# Nanobody substitutions at a loop-rich surface of a DUF3885 protein

The nanobody covered a surface made mostly of loops on the DUF3885 domain-containing protein from Exiguobacterium. Acidic and basic side chains lay there alongside a few hydrophobic ones.

Target sequence: MKLERYLQTEFQNVTLFEDSFVGKELSIRLELEKNLYQLKDGSDDINFDYFHSVYEKSIALFEDIFREEEQFYLVTHVRSELNFAQKTATKVFHHLKHKNDKYKMEYKKKVINEEEKIIQYAVLLPSKDALDYRMLIKAICNQDFKDLQPRLRHKYTYYPEVFFVNVDRNIILNIFDDRGCFVLFSDEDELNGFRNVYKDNIFDDTY

Starting nanobody: EVQLVESGGGVVQPGGSLRLSCVASRILIREYVIAWYRQTPGNQRDWLATILYDDHTNYADSVKGRFTVSRDNAKNTVYLQMNSLRPEDTALYYCRDYRYDYWGQGTLVTVSS

Here is the predicted structure of the unmutated complex.
């Protein structure tokens, strides 16, 4: 099943190439850690209590959304200059547990201006066990803190965006960095159930 | 590519004030962690202040109470307000983006009578 056809069928007006979740009727923004800061007070030192909390909460959220034997797309957007040859594999797919899954990759290029492009890569995985999602989620959360490991930084590309698209539940998760994530639903009852569970972590969108 | 450009440096008397600017291109400064550093010849760059996503700020002890970092998202700019300047504040001042580790070219501040 092609990702684009799936999104058109189950999420009608969604494209992952835009700021798709902000202001969407069936989306929620969550904050991961509300009571700690990324740096220790009075210093430039990493507050590891903050990051350990962020890792625990983001991983638990992923596991609540992605259950046993549920298929999902691992999607990444890699932005770069037009003249950059995309021969180097994005580090996102280093987290696949089975190398043969890369041969199922879908690819789409979008030129976004005269200087830059985004390449979308998508791989349909049979379950969460096909992905080292714990390490990938940590790498997403670490993006603004170069002294943390792991990271997905590549010299010639912007930091990749990552989306997890559960095709059995029709739920899309985008952990955008250590601050939080968006969750997009196709079913209002799923949204309302989720909202009740995570009400203390919901970030109020003023739009 | 992303560029950070510092400005606002100059010559000032001890006790004086200056405001430095860090203007970003091709990124929205509000989505980034930005820090100010300074460097004297032959020495490492010293961290001064950091502004986080929600405008939470941290300061080195040497500048706390004298320097203030702030952000104007409409102008895509981070500021360093420097008050009660001392001769030891004479340095080349840099802003730094933590996601990509971009640095500006620096702006020179000289504090002398």
């Amino acid at each position: 099943m092609k990702l684009e056809r799936y999104l058109q069928t189950e999420f009608q007006n969604v494209t992952l190439f835009e700021d798709s979740f902000v202001g969407k009727e069936l989306s929620i923004r969550l904050e991961l850690e509300k009571n700690l800061y990324q740096l220790k007070d009075g210093s430039d030192d990493i507050n590891f209590d903050y990051f350990h909390s962020v890792y625990e909460k983001s991983i638990a959220l992923f596991e609540d959304i992605f259950r046993e034997e549920e298929q999902f797309y691992l999607v990444t957007h890699v932005r770069s200059e037009l003249n950059f040859a995309q021969k180097t594999a994005t580090k996102v797919f280093h987290h696949l547990k089975h190398k043969n899954d890369k041969y199922k990759m879908e690819y789409k290029k979008k030129v976004i201006n005269e200087e830059e492009k985004i390449i979308q890569y998508a791989v349909l995985l049979p379950s969460k066990d096909a992905l080292d999602y714990r390490m990938l989620i940590k790498a997403i959360c670490n993006q603004d803190f170069k002294d943390l490991q792991p990271r997905l930084r590549h010299k010639y590309t912007y930091y990749p965006e990552v989306f997890f698209v559960n095709v059995d539940r029709n739920i899309i998760l985008n952990i955008f960095d250590d601050r939080g994530c968006f969750v997009l639903f196709s079913d209002e009852d799923e949204l309302n159930g989720f909202r009740n569970v995570y009400k203390d972590n919901i970030f109020d969108d003023t739009y | 590519e992303v560029q950070l450009v510092e400005s606002g440096g100059g010559v000032v008397q001890p006790g004086g004030s200056l405001r430095l600017s860090c203007v970003a291109s091709r990124i929205l400064i509000r989505e980034y962690v930005i820090a100010w550093y300074r460097q004297t010849p032959g020495n490492q760059r010293d961290w001064l202040a950091t502004i986080l996503y929600d405008d939470h700020t941290n300061y080195a002890d040497s500048v706390k109470g004298r320097f203030t970092v702030s952000r104007d998202n409409a102008k895509n700019t981070v500021y360093l307000q420097m008050n009660s300047l001392r001769p030891e504040d004479t340095a080349l001042y840099y802003c730094r983006d933590y996601r990509y580790d971009y640095w500006g070219q620096g702006t020179l501040v000289t504090v002398s009578s």

All structures were modeled, so every effect on binding described here is a prediction rather than a measurement. Residues are numbered sequentially along each chain, not by an antibody scheme. Each variant was made from, and compared with, the best design at that point, called the parent sequence.

## 1. p.Arg99Lys

In the binder's CDR3, Arg99 formed a salt bridge with target Asp144 and hydrogen-bonded to Gln143 and, through its backbone, Arg151. Computed binding went up, and the variant became the parent sequence. Lysine kept those contacts, added packing against target Tyr159 and made a main-chain hydrogen bond with Asp144. Another formed between binder Tyr98 and target Lys146, suggesting that the smaller cation let the loop settle closer.

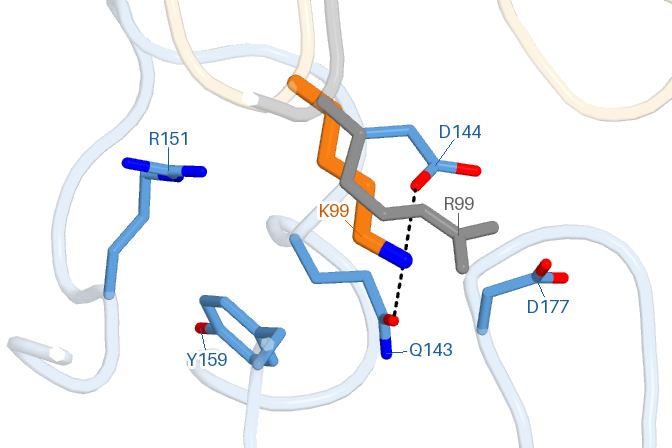
The p.Arg99Lys site, with the old side chain gray, the new one orange, and target residues including Gln143, Asp144 and Tyr159 blue. These views use one predicted model apiece and draw its polar contacts as dashes; the text counts only contacts that most of the models share.

## 2. p.Arg26Lys + p.Asp54Gln

Binder Arg26 in CDR1 paired with target Glu81, Glu115 and Glu116, while Asp54 in CDR2 grazed target Tyr37. Predicted affinity was about the same, and the parent sequence stayed. Lys26 retained only the Glu81 salt bridge and gained a backbone hydrogen bond to target Tyr158; Gln54 brushed target Glu31. The lost ion pairs may have contributed little.

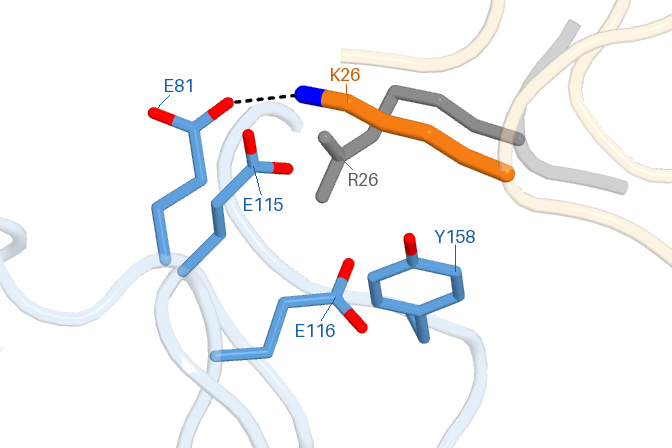
The p.Arg26Lys site with target Glu81, Glu115, Glu116 and Tyr158.

## 3. p.Tyr53Phe

Tyr53 in CDR2 rested against target Gln38, Asp144 and Arg179 and hydrogen-bonded to Asp144. Removing its hydroxyl was computed to be favorable, and the substitution was carried forward. Phenylalanine preserved the packing without the hydrogen bond, which perhaps had not repaid the cost of stripping water from the hydroxyl.

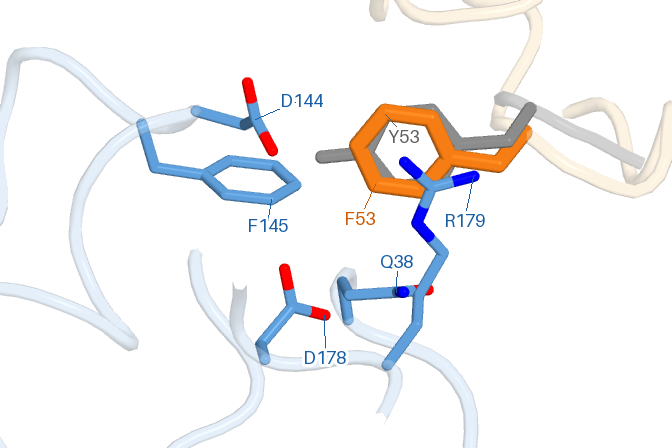
The p.Tyr53Phe site among target Gln38, Asp144, Phe145 and Arg179.

## 4. p.Tyr98Pro + p.Tyr102Gln

In CDR3, Tyr98 hydrogen-bonded to target Asp44 and, backbone to backbone, to Lys146; binder Tyr102 scarcely reached target Arg153. The variant ranked far worse and was dropped. It could not be placed reliably on the target. Proline lacks both an amide hydrogen and a polar side chain, a plausible cause, although neither substitution was tested alone.

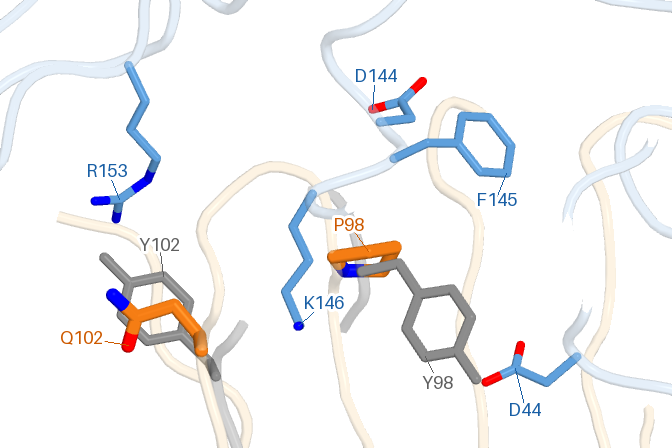
The p.Tyr98Pro + p.Tyr102Gln sites with target Asp44, Lys146 and Arg153.

## 5. p.Lys99Arg

Binder Lys99 contacted target Gln143, Asp144, Arg151 and Tyr159. With arginine restored, predicted affinity was lower, so lysine stayed. Arginine held the Asp144 salt bridge but lost the Gln143 hydrogen bond and Tyr159 packing, implying that fit mattered as well as charge.

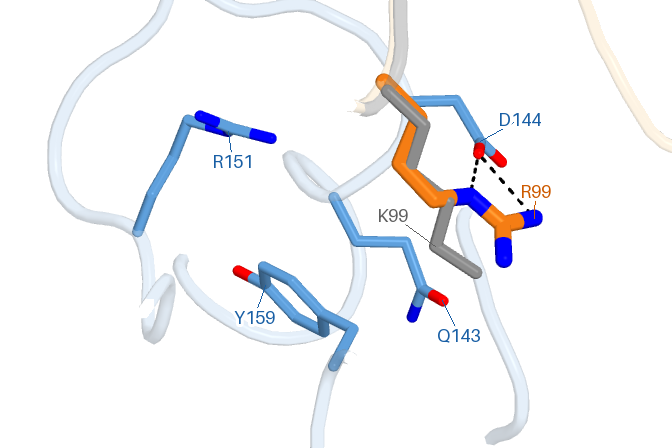
The p.Lys99Arg site beside target Gln143, Asp144, Arg151 and Tyr159.

## 6. p.Leu52Gln + p.His56Tyr

Within CDR2, Leu52 lay against target Leu39 and Phe145, and His56 against target Tyr37. Computed binding went down sharply, and the pair was discarded. Gln52 kept only the Leu39 contact, Tyr56 still met target Tyr37, and binder Thr50 and Tyr98 lost their hydrogen bonds to target Asp44. A polar amide probably suited the hydrophobic patch poorly, though the larger ring at 56 could also have contributed.

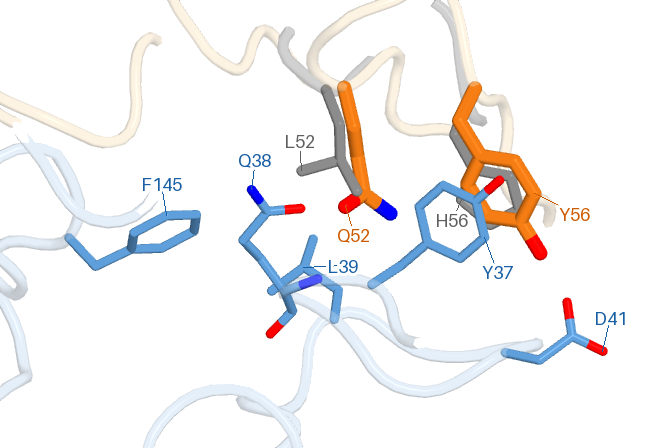
The p.Leu52Gln + p.His56Tyr sites with target Tyr37, Leu39 and Phe145.

## 7. p.Leu52Ile + p.Phe53Pro

Binder Leu52 touched target Leu39 and Phe145, while its neighbor Phe53 covered target Gln38, Asp144 and Arg179. The combination was computed to be strongly unfavorable and was not kept. Ile52 reached only Gln38, and Pro53 only Arg179. Branching near the backbone, loss of the aromatic ring or proline's rigidity could each have spoiled the fit.

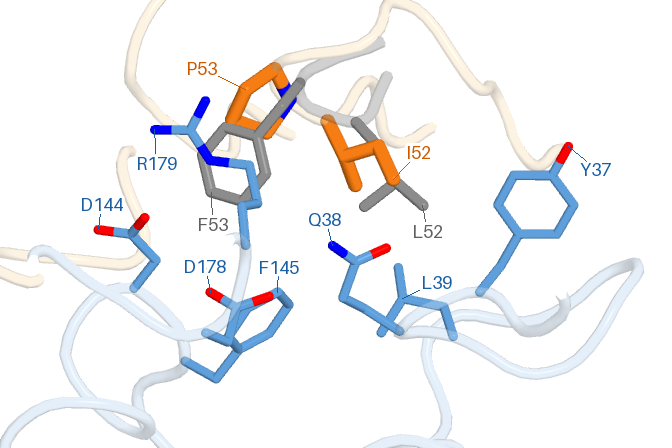
The p.Leu52Ile + p.Phe53Pro sites near target Gln38, Leu39, Phe145 and Arg179.

## 8. p.Tyr59Phe + p.Tyr98Glu

Tyr59 in CDR2 made only glancing contact with target Gly42, whereas binder Tyr98 engaged target Asp44 and Lys146. Predicted affinity was much lower, leaving the parent sequence in place. No dependable binding geometry emerged. Repulsion between Glu98 and target Asp44 seemed a likelier cause than the lost hydroxyl at 59, but the two were not separated.

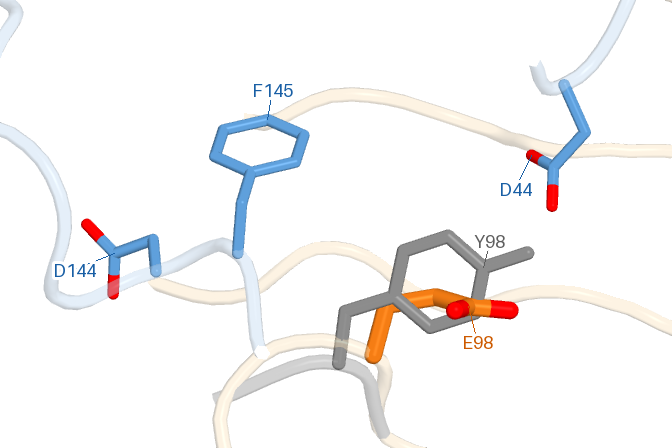
The p.Tyr98Glu site, overlaid on the parent sequence's pose, with target Asp44, Asp144 and Phe145.

## 9. p.Asp54Arg + p.His56Phe

Binder Asp54 had no persistent partner, and His56 leaned on target Tyr37. This pair ranked far worse and was set aside. The modeled placement was uncertain, so contacts could not show whether the charge reversal or the nonpolar ring was responsible.

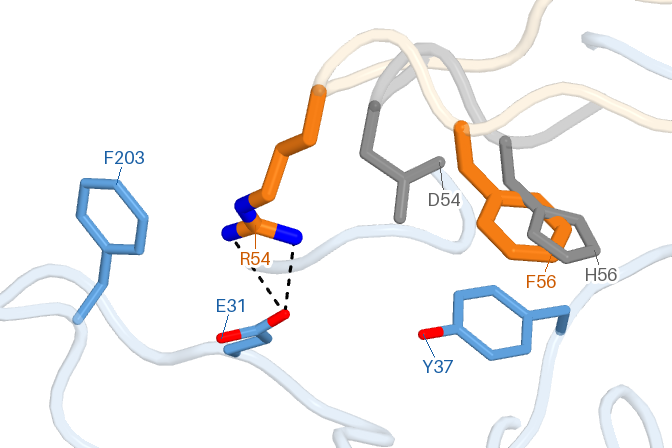
The p.Asp54Arg + p.His56Phe sites with target Glu31, Tyr37 and Phe203.

## 10. p.Phe53Asp

The ring of binder Phe53 packed against target Gln38, Asp144 and Arg179. Aspartate sent computed binding steeply down and was rejected. Although no convincing complex was obtained, the substitution presumably sacrificed packing while bringing negative charge near target Asp144 and Asp178.

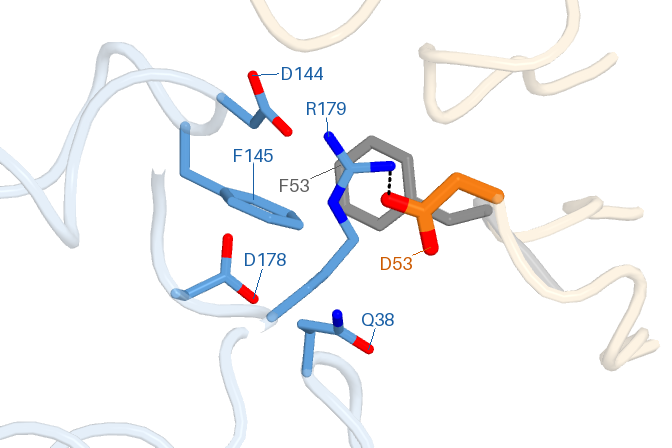
The p.Phe53Asp site among target Gln38, Asp144, Asp178 and Arg179.

## 11. p.Thr50Asp

Thr50 in CDR2 touched target Leu39 and hydrogen-bonded to Asp44. The substitution was computed to be highly unfavorable, so threonine remained. The nanobody shifted, Asp50 only skimmed target Leu39 and Ser43, and binder Tyr98 lost its hold on Asp44. A carboxylate in place of a hydrogen-bond donor probably repelled that target aspartate.

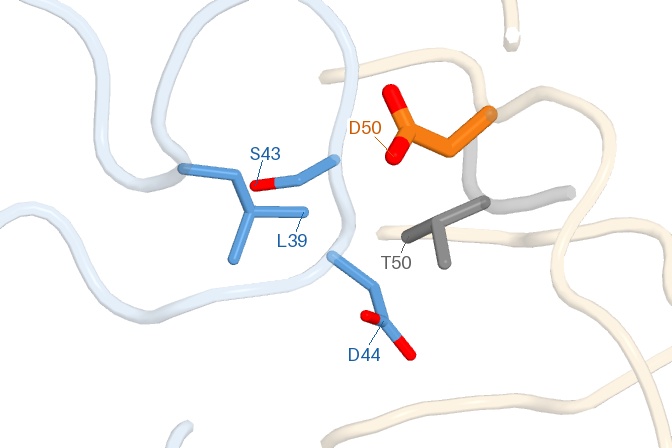
The p.Thr50Asp site beside target Leu39, Ser43 and Asp44.

## 12. p.Tyr98His + p.Asp101Gly

Binder Tyr98 bonded to target Asp44 and the Lys146 backbone, while Asp101, also in CDR3, formed a salt bridge with that lysine. Predicted affinity was higher, and both substitutions entered the parent sequence.

His98 preserved the hydrogen bonds and now packed against target Leu39 and Phe145; Gly101 gave up the salt bridge. Binder Asn58 and Lys99 gained hydrogen bonds to the backbones of target Gly42 and Asp144, respectively, while contacts with target Tyr159 and Glu116 were lost. The smaller ring, glycine's flexibility or both may have seated CDR3 better.

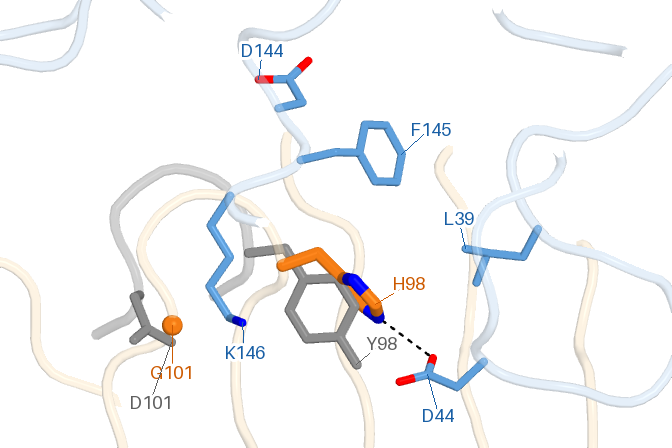
The p.Tyr98His + p.Asp101Gly sites with target Leu39, Asp44, Phe145 and Lys146.

## 13. p.Arg26Lys + p.Arg96Trp

Binder Arg26 now lacked a stable contact, and Arg96 in CDR3 sat near the like-charged target Lys146. Computed binding hardly moved, and neither substitution was adopted. Lys26 remained unengaged, Trp96 packed against Lys146, and binder His98 gained packing with target Asp44. Loss of the bond between binder Asn58 and target Gly42 may have offset any relief of repulsion.

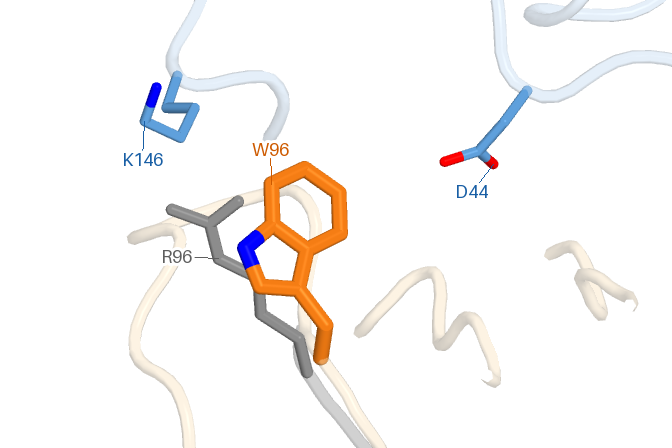
The p.Arg96Trp site near target Asp44 and Lys146.

## 14. p.Tyr100Phe

Tyr100 in CDR3 lay against target Arg153. The variant ranked about level with the parent sequence, which was retained. Phe100 met target Thr157 instead, and binder Tyr102 lost its hydrogen bond to Arg153, suggesting that this region tolerated alternative contacts.

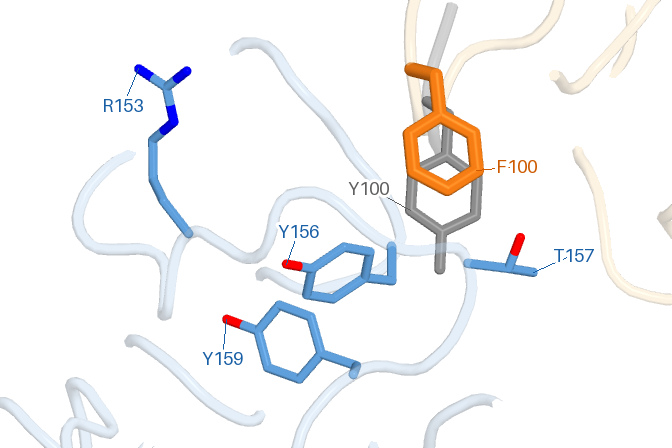
The p.Tyr100Phe site with target Arg153, Tyr156, Thr157 and Tyr159.

## 15. p.Leu28Ile

Leu28 in CDR1 had no lasting contact with the target. Predicted affinity was essentially unchanged, and leucine stayed. Isoleucine found no partner either, which probably explained the neutral result.

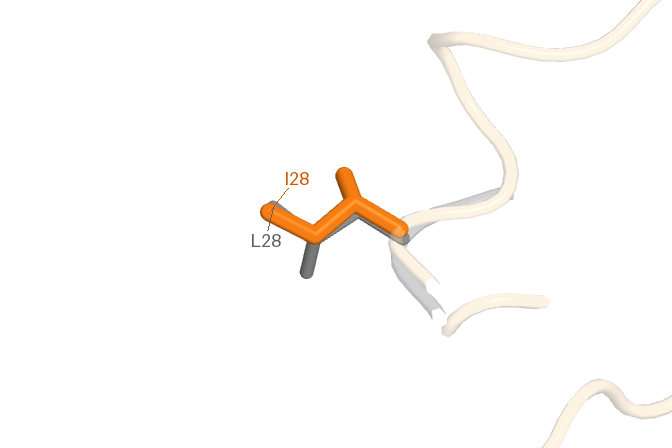
The p.Leu28Ile site, with no target residue near enough to draw.

## 16. p.Thr50Asn + p.Phe53Leu

Binder Thr50 contacted target Leu39 and Asp44, while binder Phe53 sat against target Gln38, Asp144, Phe145 and Arg179. Computed binding went far down, and the variant was abandoned. Its position on the target was unresolved. Altered hydrogen-bond geometry at 50 or loss of the flat ring at 53 might have been responsible.

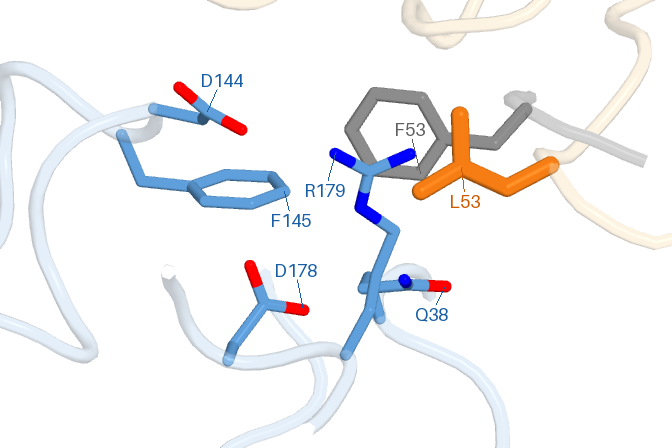
The p.Phe53Leu site among target Gln38, Asp144, Phe145 and Arg179.

## 17. p.Phe53Trp

Target Gln38, Asp144, Phe145 and Arg179 surrounded binder Phe53. Tryptophan ranked worse and was not retained. It reached the same residues, but binder Leu52 lost its packing with target Tyr37 and Leu39, and binder Asn58 its bond to target Gly42. Despite some added CDR3 packing, the bulkier ring apparently unsettled the rest of CDR2.

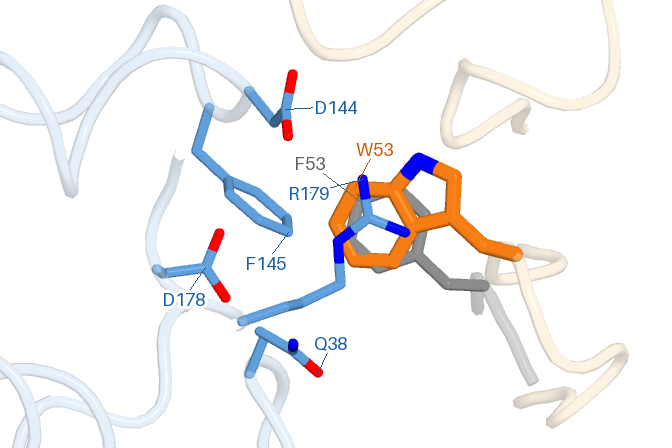
The p.Phe53Trp site with target Gln38, Asp144, Phe145 and Arg179.

## The final design

The best design was variant 12, which carried p.Tyr53Phe + p.Tyr98His + p.Arg99Lys + p.Asp101Gly and ranked far better than the starting nanobody. Its interface was modeled with confidence.

Final sequence: EVQLVESGGGVVQPGGSLRLSCVASRILIREYVIAWYRQTPGNQRDWLATILFDDHTNYADSVKGRFTVSRDNAKNTVYLQMNSLRPEDTALYYCRDHKYGYWGQGTLVTVSS

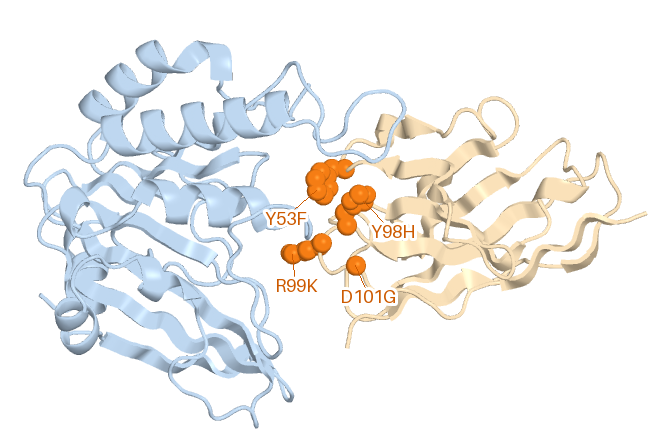
The whole final complex, with the target pale blue, the binder pale orange and side chains that differ from the start as orange spheres.

## What the target wanted from a binder

CDR2 and CDR3 carried most of the modeled interface. In CDR2, the predictions favored phenylalanine at 53 over tyrosine, tryptophan and especially aspartate, pointing to a medium-sized nonpolar ring. They also favored threonine at 50, hydrogen-bonded to target Asp44. Binder Leu52 and His56 covered target Tyr37 and Leu39 and appeared worth preserving, though they were changed only in paired substitutions.

In CDR3, the predictions favored lysine at 99 against target Asp144, and a hydrogen-bonding histidine at 98 together with glycine at 101. Binder Val33, Tyr37, Trp47 and Asn58 added contacts with target Phe145 and the loop around Asp44 but were never varied. Substitutions at binder positions 26, 28, 96 and 100 left predicted affinity about the same.

The predictions argued against acidic side chains facing target Asp44 or Asp144 and against extra bulk at binder position 53. Paired substitutions also suggested, less firmly, avoiding proline at 53 or 98 and a polar residue at 52.